# A helical minibinder against a Deinococcus GIY-YIG nuclease family protein

The target, a GIY-YIG nuclease family protein from Deinococcus: MKTTDPVLFAPTRPYKNFEPVMGVWSLRNTVNGKRLIGASLHTAAAINKLVFTLRLGNHRDRILQQEWREHGEAAFVTEVLHVLDRHEGRSEDDDARELKDLERLWLDELQPYGDAGYHPSTSRA

The starting 72-residue minibinder: SARARRVRRMLRRFLKIFRFYARRWARDHGRDPRDLTGEDLVAVLATYEGELRRALPMLIAELEEAERRAAQ

The predicted pose of the binder on its target:
Amino acid sequence: MKTTDPVLFAPTRPYKNFEPVMGVWSLRNTVNGKRLIGASLHTAAAINKLVFTLRLGNHRDRILQQEWREHGEAAFVTEVLHVLDRHEGRSEDDDARELKDLERLWLDELQPYGDAGYHPSTSRA
Amino acid sequence: SARARRVRRMLRRFLKIFRFYARRWARDHGRDPRDLTGEDLVAVLATYEGELRRALPMLIAELEEAERRAAQ
């Protein structure tokens, strides 16, 4: 039996006109399961900026930065949890509002706060 | 049981995601999301079938395993 090569649509040039994937992204520590999540019109760019910041040691959340140094970059997985497809006739402002709603949905679902994740616990008087 | 808790959690997640898309659909069609009819909800399912299917991979896996056990 020989290897099977899938039939792929493979463009010969970089795509300049493809829209970025928007949605909810995640950085997950595979050692302890903790997550940082966010929503973006440009998930690849948001993930790249996050990883770049962590590599430089400049991330705002000191626990995430400490665990990044302690466990190393290879212990962390980035992914897009939820792709929000673009629909014709919507503005970027509409998309941004929906992304905030979707981010709230995933924050509620995953509860990545305090000891369970990298989002600060919300407390108020 | 552990399986029952997992299924309930996954169903709750699906319903939250379905509600997100139902609200999106309602806005696109000038409807109040609190007043969607059964026919409107069928339209939501049809419009967002792919997105909804991607939202429940774990529930689908559990249902498929239950079908395999039933077929033994």

The site lay along a target helix, where Leu102, Leu105 and Trp106 sat among the acidic Glu98, Asp101, Asp108 and Glu109. It continued over a strand carrying His82 and a loop carrying Leu84, Asp85 and Arg90. Binder helix 1 made most of the initial contacts, while helix 2 touched the loop.

All structures and binding effects here were computed, and none was checked by experiment. Each step changed the parent, meaning the best design up to that point.

## Around the target's Asp85 loop and Glu109

We began with Arg24 to Ile, in binder helix 1, and predicted affinity rose. Arginine had formed a salt bridge with the target's Glu98, hydrogen-bonded to the Asp85 backbone and packed against Leu84 and Arg90. Isoleucine only touched Glu98. Relief from the like charge of Arg90 may have helped, though the contacts did not fully explain the gain. This became the parent.

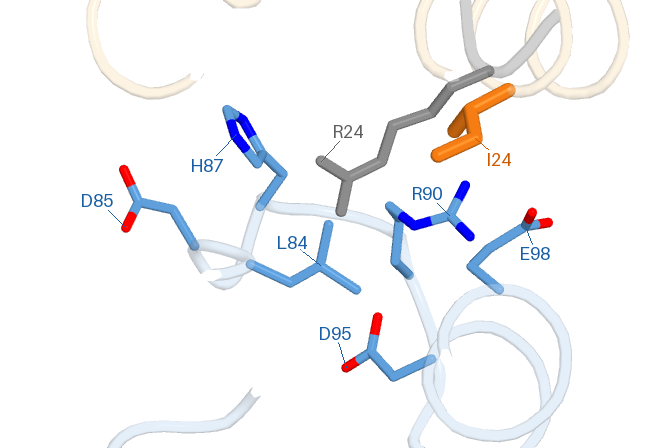
Arg24 to Ile near target Asp85, Arg90 and Glu98, with the old side chain gray, the new one orange and target residues blue. Throughout, dashed lines are the polar contacts of just the one model drawn; only those that persist from model to model count as bonds in the text.

Step two combined Lys16 to Arg, Ile24 to Arg and Met58 to Arg, and the predicted effect was positive. The pose shifted. Arg16 paired with the target's Glu109 but lost lysine's bridge to Asp108, while Arg24 regained its old contacts and added Asp95. In helix 2, where methionine had no steady partner, Arg58 reached the target's Glu79, Leu81 and Val80 backbone. No single swap could be credited, and all three were carried forward.

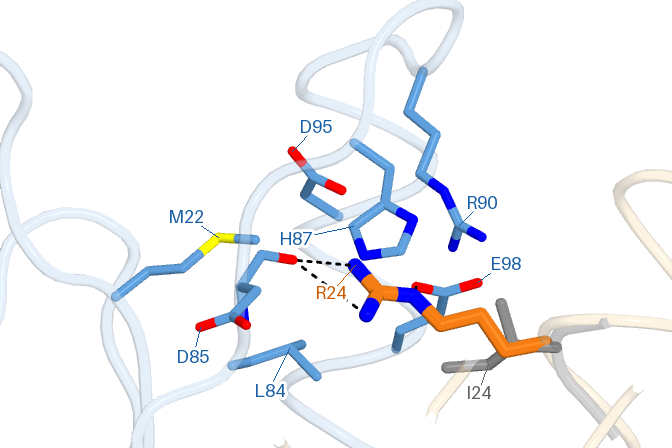
Ile24 to Arg, with target Leu84, Asp85, Arg90, Asp95 and Glu98.

With Glu51 to Leu, in helix 2, predicted affinity fell sharply. Glutamate had hydrogen-bonded to the backbone of the target's Asp85, despite their like charges. Leucine could not, and in a shifted pose it lay against the target's Phe9, Ala10 and Pro11. The hydrogen bond may have helped position the helix.

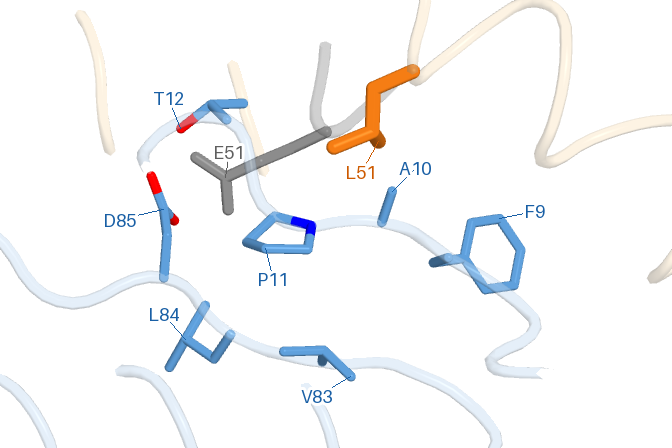
Glu51 to Leu, with target Phe9, Ala10, Pro11 and Asp85.

After Arg16 to Met, in helix 1, the binder was predicted to bind more weakly. Methionine packed against the target's Leu105, Trp106 and Glu109, but gave up the salt bridge to Glu109. Beside these acids, charge seemed worth more than extra nonpolar contact.

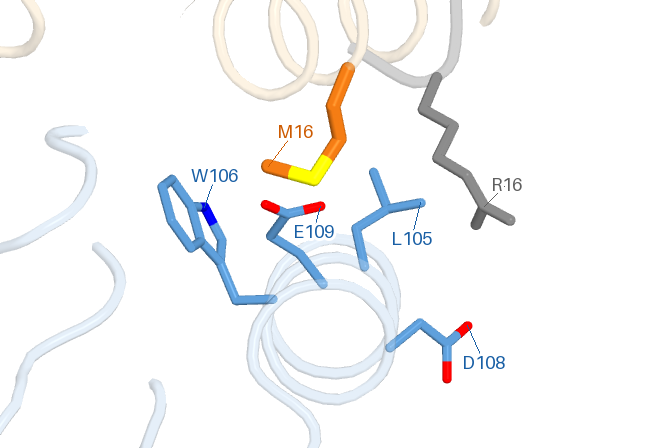
Arg16 to Met, with target Leu105, Trp106, Asp108 and Glu109.

Ile17 to Ser, Arg24 to Thr and Glu51 to Tyr came together, and the design was predicted to bind far worse. The original residues had supplied packing on the target's Leu105, salt bridges to Asp95 and Glu98, and hydrogen bonds to the Asp85 backbone. The variant had no reliable placement, so its contacts could not be read or the loss assigned to one swap.

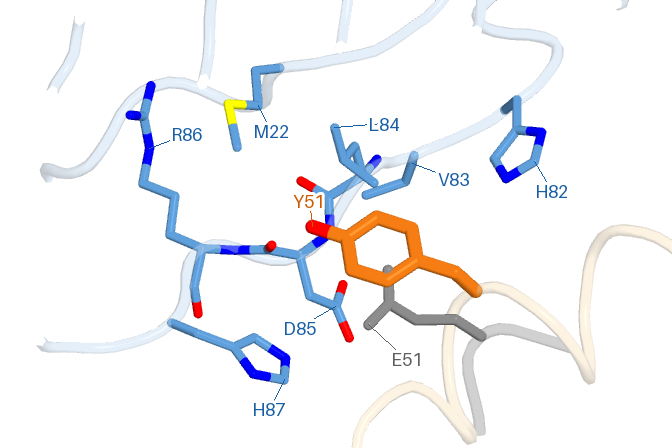
Glu51 to Tyr, with the variant laid onto the parent's pose near target Leu84, Asp85 and His87.

## Helix 2 across Trp106 and the target strands

Leu59 to Ala lowered predicted affinity. Leucine had rested on the target's Trp106 and Glu109, whereas alanine only grazed Trp106. A methyl group was probably too small to cover that aromatic surface.

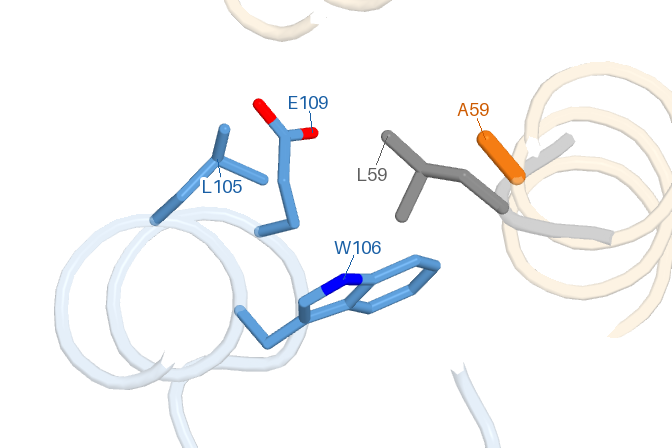
Leu59 to Ala, with target Leu105, Trp106 and Glu109.

For Glu62 to Asp, the predicted effect was strongly negative. Glutamate had bridged to the target's Arg35 and packed against Leu81 and Trp106. Aspartate, with the same charge but one methylene fewer, made no lasting contact, and the binder's Leu59 and Leu63 also lost packing. Reach appeared essential here.

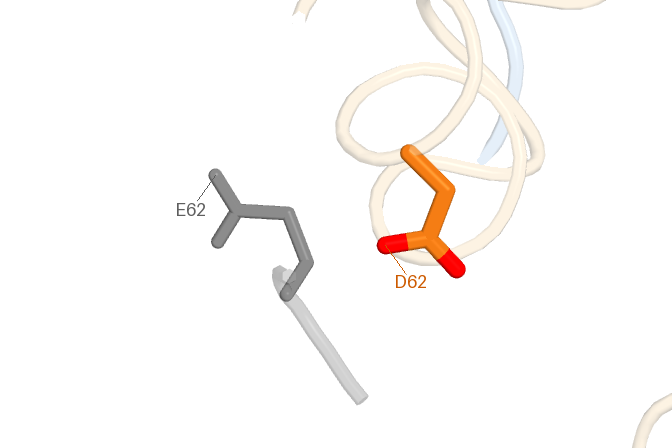
Glu62 to Asp, with the old binder laid onto the new pose and no target residue close enough to draw.

Predicted affinity was lower with Arg58 to Pro. The contacts with the target's Glu79, Val80 and Leu81 disappeared, and the pose shifted. Proline also lacks the backbone NH that a helix uses for hydrogen bonding, so distortion may have compounded the lost salt bridge.

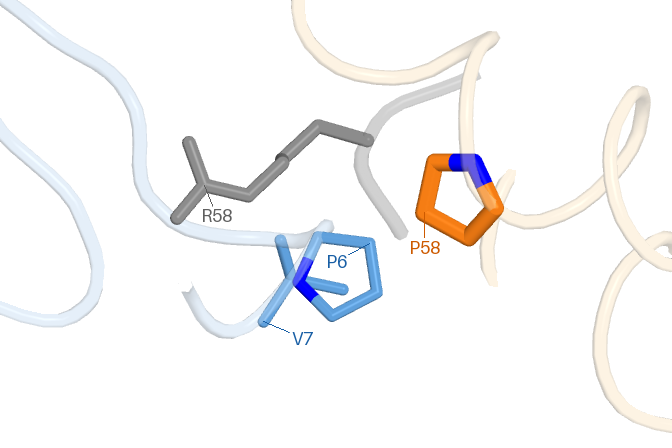
Arg58 to Pro, with the old binder laid onto the new pose and target Pro6 and Val7 drawn.

## The acidic face of the target helix

Arg24 to Trp gave a binder predicted to bind worse. Tryptophan packed against the target's Arg97 and Glu98 and hydrogen-bonded to Asp101, but surrendered the Asp95 and Glu98 salt bridges and the bond to Asp85. Since isoleucine had helped in an earlier parent, lost charge might not be the whole explanation. Bulk or the changed pose could have mattered too.

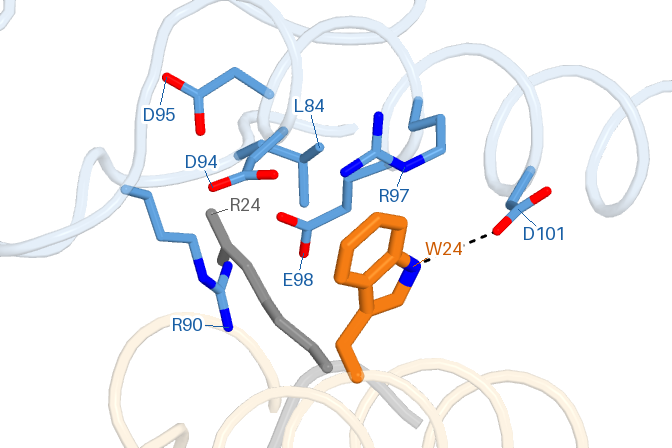
Arg24 to Trp, with target Asp95, Arg97, Glu98 and Asp101.

The next step joined Arg13 to Lys, Arg16 to Thr and Phe20 to Leu, and predicted affinity dropped steeply. Both arginines had bridged to the target's Glu109. Now Lys13 merely packed against it, and Thr16 touched Leu105. Leu20 kept the target's Asp101 and Leu102 but missed Leu84 and Glu98, which phenylalanine had also covered. Lost charge pairing and lost packing could both have contributed.

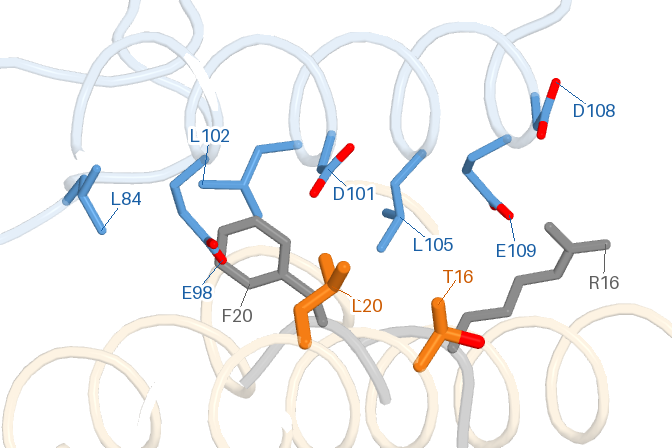
Phe20 to Leu and Arg16 to Thr, with target Leu84, Leu102, Leu105 and Glu109.

With Leu63 to Ser, in helix 2, the design was predicted to bind more tightly. Leucine had packed against the target's Glu109 and Leu110. Serine instead hydrogen-bonded to Glu109, while the binder's Ala66 met Leu110 and its Leu59 reached Leu105. A small hydroxyl plausibly suited the neighboring carboxylate better. This was the new parent.

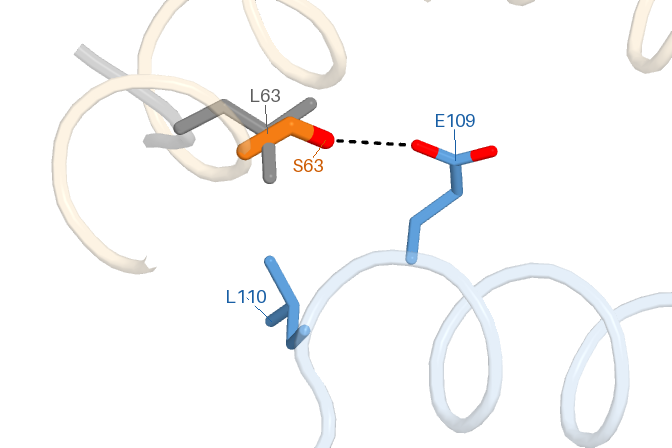
Leu63 to Ser, with target Glu109 and Leu110.

Arg16 to Lys left predicted affinity about the same. In this parent, arginine bridged to the target's Asp108 and Glu109. Lysine kept the Glu109 bridge and the packing on Leu105, suggesting that either positive side chain could serve. The parent retained arginine.

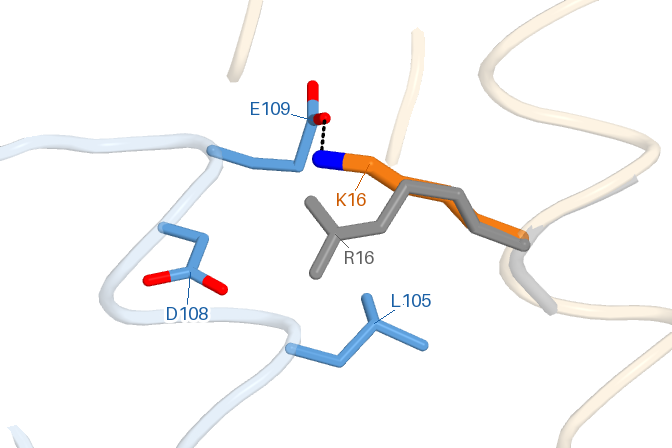
Arg16 to Lys, with target Leu105, Asp108 and Glu109.

Arg27 to His, in helix 1, also made little predicted difference and was not kept. A salt bridge to the target's Glu98 gave way to packing on Asp94. That bridge may have been dispensable because the binder's Arg24 also paired with Glu98.

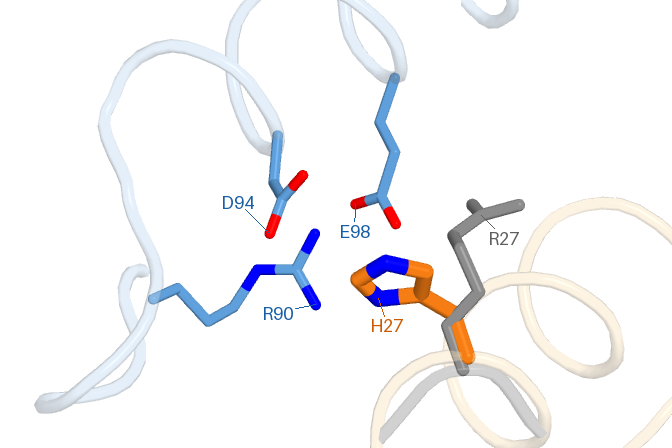
Arg27 to His, with target Arg90, Asp94 and Glu98.

## The target loop and its neighbors

The predicted effect of Glu51 to Arg was negative. A positive charge might seem suited to the target's Asp85, but the binder took a different pose, with Arg51 bridging to Asp108. As with leucine, the loss suggested that glutamate's bond to the Asp85 backbone helped hold the binder in place.

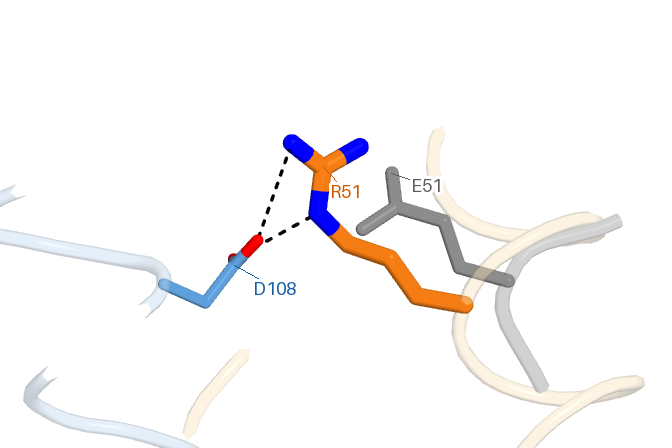
Glu51 to Arg, with the old binder laid onto the new pose and target Asp108 drawn.

When Arg16 to Lys, Phe20 to Val and Leu59 to Val were combined, predicted affinity was much lower. The lysine swap had been neutral alone, and Val59 kept leucine's partners, the target's Leu105, Trp106 and Glu109. Val20 held only Leu102, losing Leu84, Glu98 and Asp101. The missing ring was the likeliest cause, although the two valines were never separated.

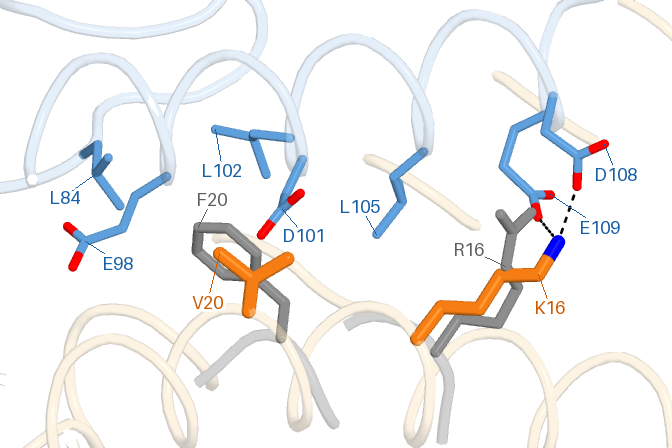
Phe20 to Val and Arg16 to Lys, with target Leu84, Glu98, Leu102 and Glu109.

Asp28 to Asn, in helix 1, left predicted binding essentially unchanged, and the parent stayed. A salt bridge to the target's Arg90 became a hydrogen bond with some packing, so a neutral polar partner appeared sufficient.

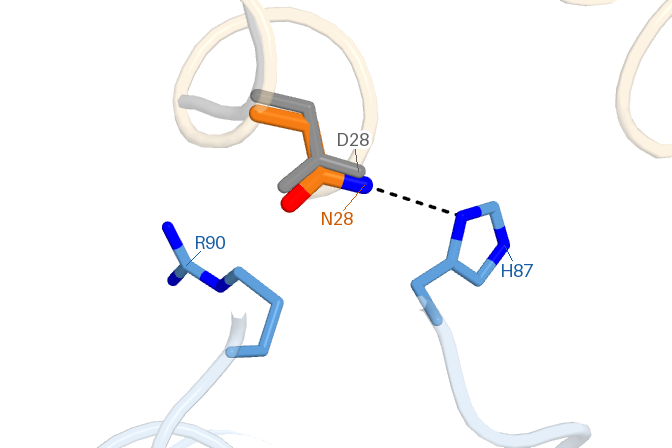
Asp28 to Asn, with target His87 and Arg90.

## The whole interface

The best design came from step eleven and carried Lys16 to Arg, Met58 to Arg and Leu63 to Ser. It had a confidently modeled interface and was predicted to bind far better than the start.

Its sequence: SARARRVRRMLRRFLRIFRFYARRWARDHGRDPRDLTGEDLVAVLATYEGELRRALPRLIAESEEAERRAAQ

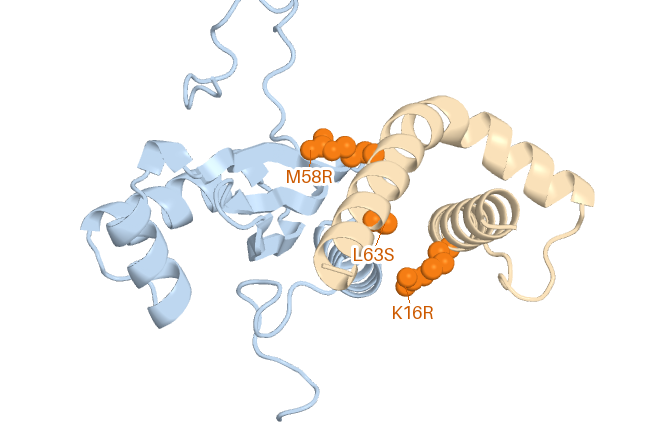
The final complex, with the target pale blue, the binder pale orange and side chains that differ from the start as orange spheres.

On binder helix 1, the predictions favored a positive side chain at 16, facing the target's Glu109. They also pointed to a large ring at 20, spanning the target's Leu84 and Leu102, though that evidence came from combined swaps. At 24, arginine beat tryptophan but lost to isoleucine in the starting design. Positions 27 and 28 tolerated the polar replacements tried.

On helix 2, they favored Glu51 at the target's Asp85 backbone, Arg58 at Glu79, Leu59 over Trp106, Glu62 reaching Arg35, and Ser63 beside Glu109. They argued against leucine or arginine at 51, proline at 58, uncharged residues at 16, and shorter side chains at 20, 59 and 62.